# Editing a minibinder against an actinomycete flavodoxin-type protein

The starting design is a 65-residue minibinder that rests an N-terminal loop, a strand and a helix against its target, a flavodoxin/nitric oxide synthase protein from Actinomycetes, possibly a single domain of it. All structures and binding effects described here come from computation, not experiment.

Target: MSRALVVYESMFGSTRLVAEAVARGLAESVETMLVEVGTDCAVPGAPLPADVDLLVVGGPTHAFGMSREQTRAEASQQAQDDQHPSSTGIREWIESLEALPQTPVATFATKVDKRWLPGSAARASAKALKAKGAVQACPSRDFWVLGTTEGLRDGELDEARQWGTRLAGTVGGA

Starting binder: QDYENAVVHVEPPEDGDLIFFITSEDVLEDLLDELDDEGLRYDLAPRRNRDGEPITVVRVRRRRR

Backbone model:
Amino acid sequence: MSRALVVYESMFGSTRLVAEAVARGLAESVETMLVEVGTDCAVPGAPLPADVDLLVVGGPTHAFGMSREQTRAEASQQAQDDQHPSSTGIREWIESLEALPQTPVATFATKVDKRWLPGSAARASAKALKAKGAVQACPSRDFWVLGTTEGLRDGELDEARQWGTRLAGTVGGA
Amino acid sequence: QDYENAVVHVEPPEDGDLIFFITSEDVLEDLLDELDDEGLRYDLAPRRNRDGEPITVVRVRRRRR
């Protein structure tokens, strides 16, 4: 039985909505778990669940890559609603992982639709996972938001679900 | 979502380069890693802001139109 694990980081909701849509697309044909970083099996240092055939990791793009404690704190202050920015994002979680030899992975991110800005949390997390021995199942995928606290561009959730459906196709070896 | 407080976008200079003002060594590392991965050329200059805090000015050569 094939199994996918989706781990995501979200501060303002847009990345959570994308992660949920990706998981929905995957779940059409693959047993899928959806876990927020810092909870359950996605606590730093916790072992991955057994028999994960595809690991999917997603997060918001901060500055030029994955979030950092400093950039989470500054984003929280900018939004005026968060009092306790997380000390844990996907960067810290990936860093805590044991080796992932030959483990199929896929990464996604939310990113502000300013095409001149360099950097993507999806590309950065793929690079970090590959340093652990993982193998990308497909190219990293960005989903566009209109601003720091603003929502997703129209149509992005349907694109995320379709991407999840395509990811399920990569799990054919199970 | 993008975090914009660590990056200051300025109008392109006359030759069209992008200029970032970076106050965090960690954020600078992320920027330089991304620039290297994309094969973009850049120059670094240490400066201080109006409050005397150290910053790094990163000038990125614009790709041709």

The binder's L18, F20, I22, V27, L31 and L35 cover a hydrophobic patch formed by target loop residues F64, W116, L117 and P118. Along the binder's helix, D26, D30, E34 and D37 form salt bridges with the target's R68, R91, R123 and K127. Each variant is compared with the baseline, the best design up to that point.

## L31M + L35A

What happens when two helix leucines become methionine and alanine? Predicted affinity decreases. The binder's M31 packs against target F64 as the leucine did, but A35 loses the contact with target P118. Alanine is probably too short to cover that ring, though the methionine may share the blame.

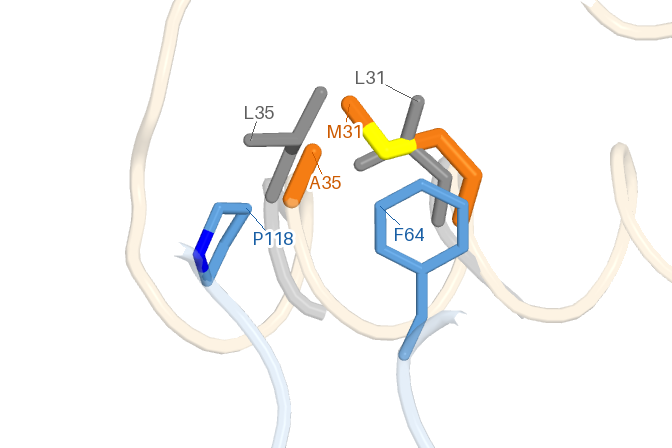
L31M + L35A beside target F64 and P118, with old side chains gray, new ones orange and target residues blue. Here and below, any dashes link polar atoms that lie close in one sampled model; only those that persist from model to model count as bonds in the text.

## Y3P + E4L

How does the binder's loop take a proline and a leucine? Predicted affinity is essentially unchanged. Y3 packed on target A75 and made a backbone hydrogen bond with target A63, which P3 only grazes. L4 gives up a salt bridge to target K114 for a faint touch on target Q78. The lost contacts apparently count for little in this pose.

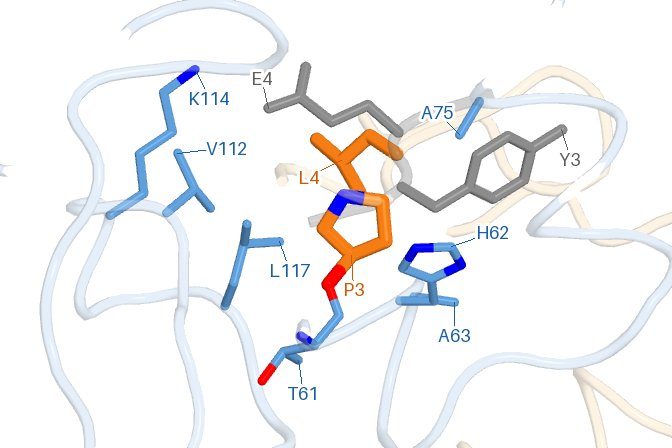
Y3P + E4L with target residues including A63, A75 and K114.

## Q1Y + D26Y

What do tyrosines do at binder positions 1 and 26? The pair is computed to be unfavorable. Q1 lay against target F12 and T148 and hydrogen-bonded to target S14, whereas Y1 merely brushes target K114, whose salt bridge with binder E4 disappears. Y26 still packs on target R68 but has no charge to pair with it. Either edit could be responsible.

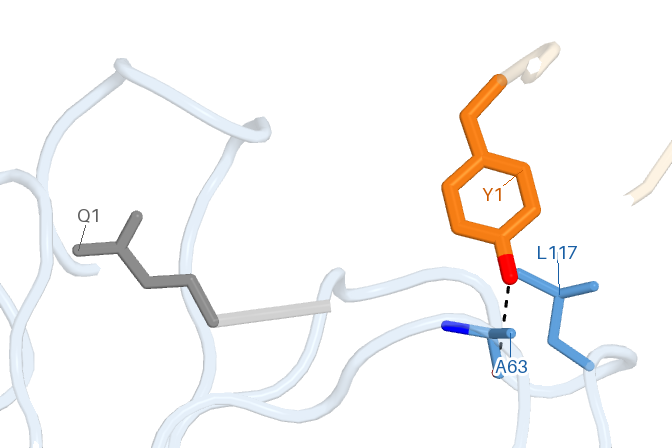
Q1Y near target A63 and L117, with the old binder laid onto the new pose.

## N5H + L35W

How does the binder respond to histidine in its loop and tryptophan in its helix? Predicted affinity decreases sharply. H5 loses the asparagine's light touch on target E74 and Q78. W35 still meets target P118, but the pose shifts and binder E4 parts from target K114. The bulky indole may fit poorly where leucine sat, although its effect is not isolated.

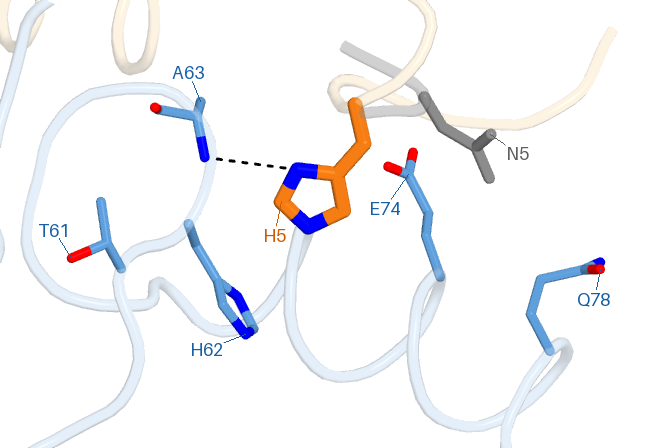
N5H with target T61, H62, A63, E74 and Q78.

## P12R + E34A

What follows from adding an arginine and removing a glutamate? The edits are expected to enhance affinity, and both enter the baseline. Binder P12 had no stable contact, while R12 lies against target W116, where its long side chain can cover the indole. A34 keeps target P118 but loses the glutamate's packing on G119 and salt bridge to R123.

The pose shifts, bringing binder E38 onto target P118 and separating binder E4 from target K114. The new packing may outweigh the lost salt bridges, but neither edit can be credited alone.

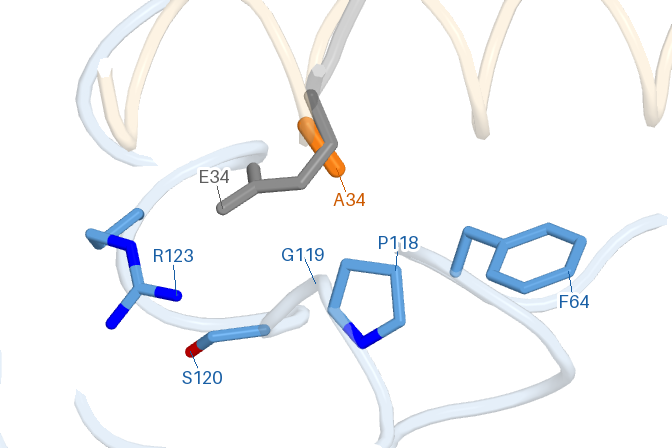
E34A with target residues including P118, G119 and R123.

## E4D + R12I

What if the binder's E4 is shortened and its new arginine becomes isoleucine? Predicted affinity holds about level. D4 loses a marginal contact with target E74 and Q78, and binder V7 settles against that E74. I12 packs on target W116 as arginine did, suggesting that nonpolar contact there matters more than charge.

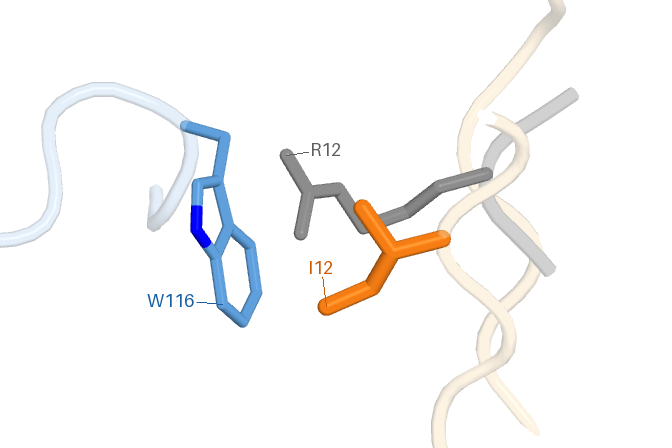
R12I beside target W116.

## A6L + L31E

How do leucine at binder position 6 and glutamate at 31 fare? They are expected to reduce affinity. The backbone hydrogen bond from A6 to target E74 is lost, and L6 finds no lasting contact. E31 stays against target F64, while binder A34 leaves target P118. Placing a carboxylate against a phenyl ring is a plausible cost, alongside the lost hydrogen bond.

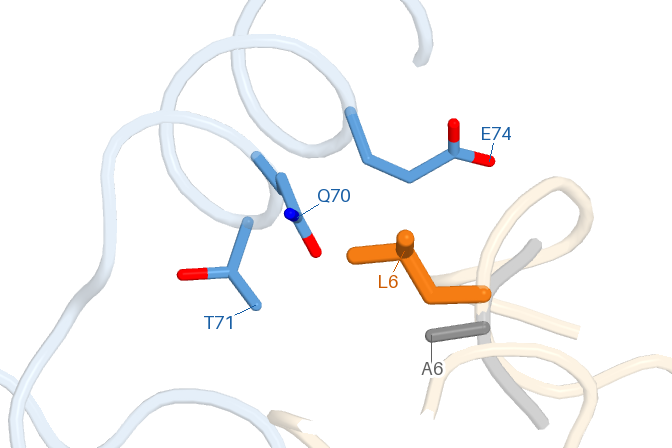
A6L with target Q70, T71 and E74.

## A6P + H9Y

What do proline at 6 and tyrosine at 9 bring to the binder's loop? Together they are computed to be roughly neutral. The pose shifts, and P6, which has no backbone NH to donate, packs on target E74 where alanine hydrogen-bonded. Position 9 has no consistent target contact as histidine or tyrosine. One modest contact seems to replace another.

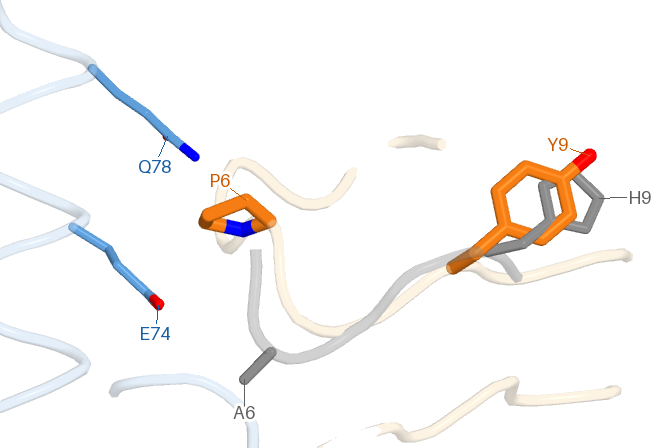
A6P + H9Y with target E74 and Q78, the old binder laid onto the new pose.

## V7K + L35V

What results from lysine at binder position 7 and valine at 35? Predicted affinity stays much the same. V7 packed on target F64, whereas K7 only skims target E74. V35 retains target P118, so a smaller branched side chain appears able to cover it. In the shifted pose, binder Y3 gains packing on target A75 and T148, perhaps offsetting the loss at F64.

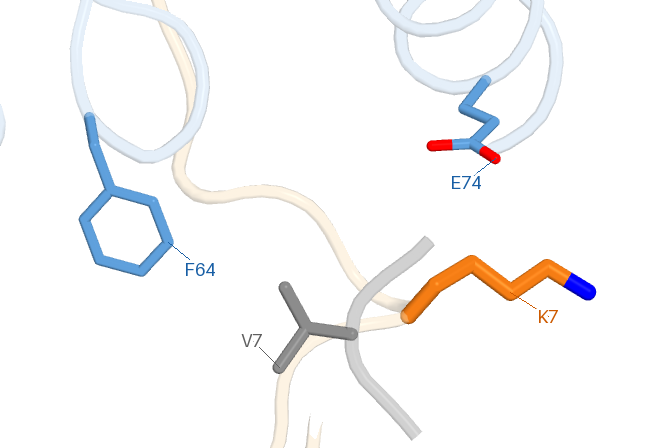
V7K with target F64 and E74.

## I22M + D30V

What is the effect of methionine in the binder's strand and valine in its helix? The combination is computed to be strongly unfavorable. M22 scarcely reaches target F64, which isoleucine packed against. V30 does reach F64, but forfeits the aspartate's salt bridges to target R68 and R91.

Binder D26 also loses target R68 and binder A34 loses target P118, while binder E38 gains packing on target R123. The collapse of the charge network is a likely cause, possibly compounded by looser packing at 22.

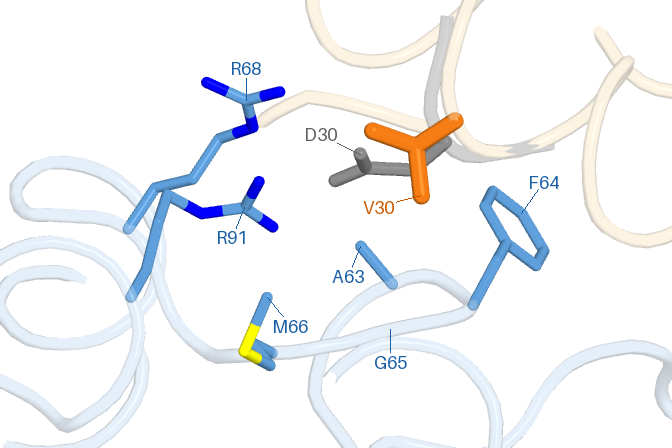
D30V with target residues including F64, R68 and R91.

## E4L + L35D

What if a glutamate and a leucine of the binder give way to leucine and aspartate? Predicted affinity decreases. L4 packs on target T71, replacing a faint touch on E74 and Q78. D35 abandons target P118 and only grazes R123. As the pose shifts, binder L31 reaches P118 and binder A34 leaves it. E4L appeared earlier in a neutral pair, so suspicion falls mainly on the charge at 35.

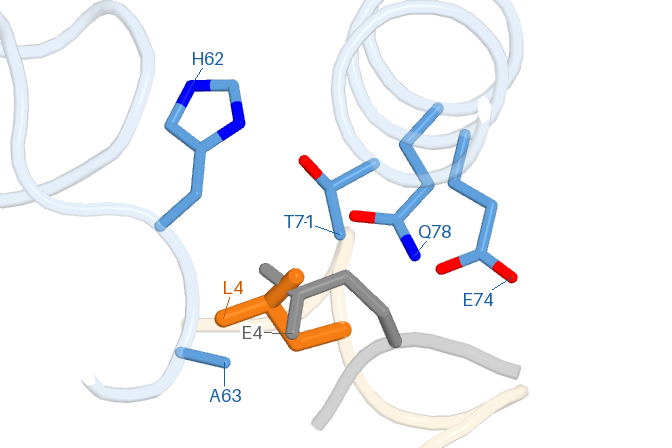
E4L with target residues including T71, E74 and Q78.

## D30E + L31Y

How does the binder's helix respond to two larger neighboring side chains? The edits are expected to reduce affinity greatly. The baseline's D30 pairs with target R68 and R91, and its L31 packs on target F64. The variant cannot be placed reliably, so its contacts cannot explain the result. Crowding by tyrosine or a misplaced carboxylate are only conjectures.

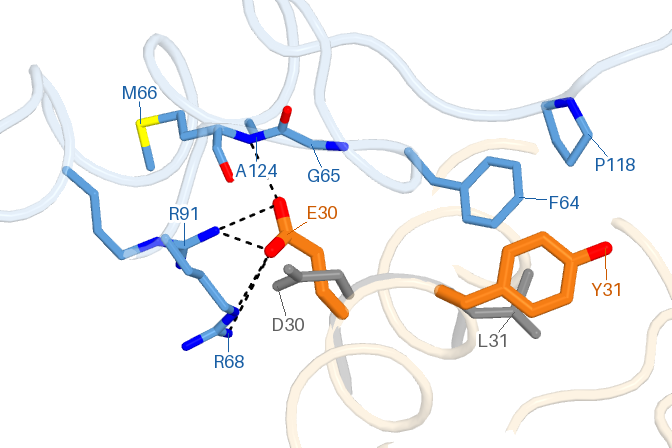
D30E + L31Y with target residues including F64, R68 and R91.

## L31I + L35Y

What about isoleucine and tyrosine in place of the binder's helix leucines? Predicted affinity decreases steeply. I31 and Y35 still touch target F64 and P118 respectively, but the pose shifts. Binder I22 and V27 lose F64 and binder F20 loses P118, while binder V7 gains packing and a backbone hydrogen bond with target E74. Recalling L35W, a large ring at 35 may pry the hydrophobic face away, though branching at 31 could contribute.

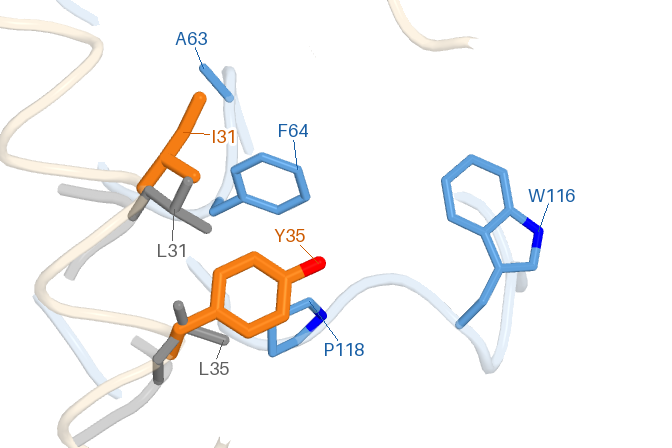
L31I + L35Y with target A63, F64, W116 and P118.

## A6P + P13L

What happens when the binder gains a proline at 6 and loses one at 13? The pair is computed to be favorable and joins the baseline. In a shifted pose, P6 trades alanine's hydrogen bond to target E74 for packing on target H62 and A75 and a backbone hydrogen bond with A63. Binder Y3 now packs on target F12, Q78 and A79.

Position 13 has no settled target contact before or after. Yet A6P was neutral alongside H9Y, so its partner seems to matter. Removing P13 may free the backbone to seat the loop differently.

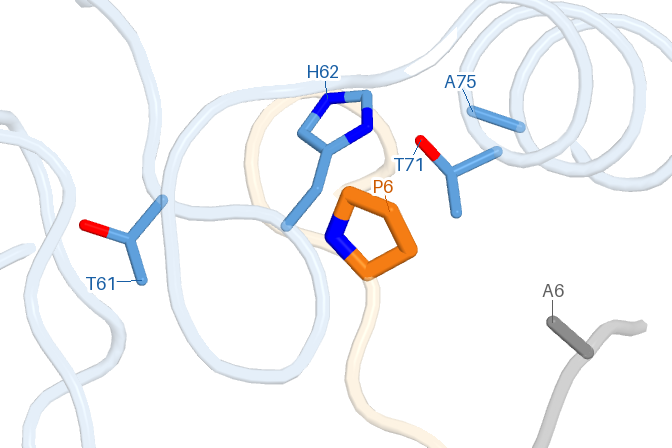
A6P with target T61, H62, T71 and A75, the old binder laid onto the new pose.

## Q1P + E53R

What comes of an N-terminal proline and a charge reversal at binder position 53? Predicted affinity hardly moves. Q1 brushed target G147 and T148, and P1 similarly brushes T149, while binder D2 gains a hydrogen bond to target S14. Position 53 makes no sustained target contact with either charge. Both positions look peripheral in this pose.

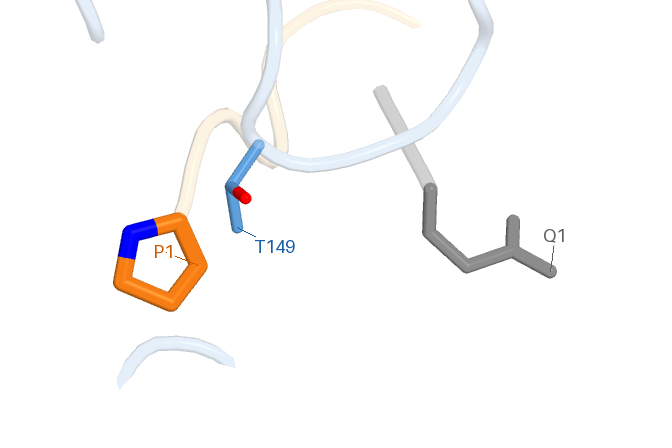
Q1P beside target T149, with the old binder laid onto the new pose.

## N5Q + S24N

How do two slightly longer polar side chains affect the binder? They are expected to reduce affinity. In this baseline, N5 hydrogen-bonds to target T110 and the backbones of T61 and T110, and packs on T110 and V145. Q5 instead bonds to target Q78.

The pose shifts, and binder E4 loses its hold on target S10 and the F12 backbone. N24 turns a faint touch on target Q70 into a hydrogen bond, and binder Y3 gains target T148. These gains apparently fall short, perhaps because glutamine is too long for the asparagine's site.

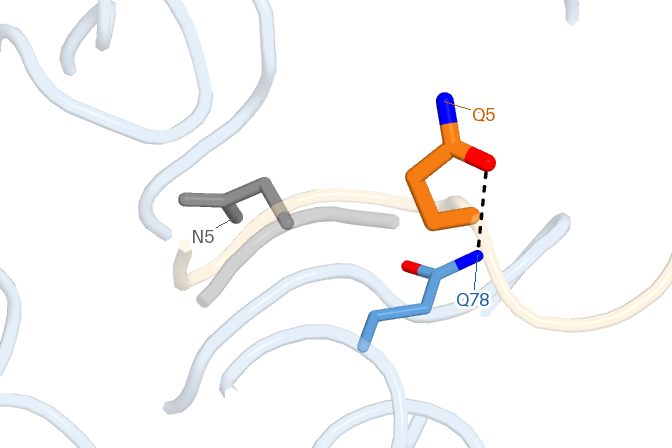
N5Q beside target Q78, with the old binder laid onto the new pose.

## The resulting design

The best design carries A6P + P12R + P13L + E34A. Its interface is modelled with confidence, and its predicted affinity is far higher than that of the start.

Final binder: QDYENPVVHVERLEDGDLIFFITSEDVLEDLLDALDDEGLRYDLAPRRNRDGEPITVVRVRRRRR

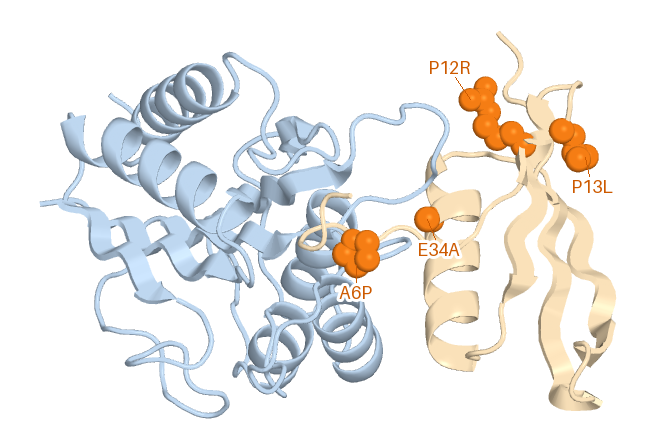
The final complex, target pale blue and binder pale orange, with side chains that differ from the start as orange spheres.

## What the predictions favor

Because edits came in pairs, these preferences are inferences. The predictions favor aliphatic side chains at binder positions 22, 27 and 31 around target F64, supported by binder F20. Target P118 suits leucine or valine at binder position 35. Target W116 is covered by binder V10, L18 and position 12, where arginine and isoleucine both pack.

Acidic side chains border this patch. Binder D26 pairs with target R68, D30 with R68 and R91, D37 with K127, and E38 with R123, while position 34 can be alanine.

In the binder's loop, the favored arrangement has P6, accompanied by L13, against target H62 and A75, and Y3 against target F12. Binder N5 bonds to target T61 and T110. Binder E4, replaceable in earlier poses, now hydrogen-bonds to target S10, T15 and the backbone from F12 to T15.

The predictions argue against large aromatics at binder positions 31 and 35, acids at either, alanine at 35, a longer side chain at 5, and replacing the aspartates at 26 and 30.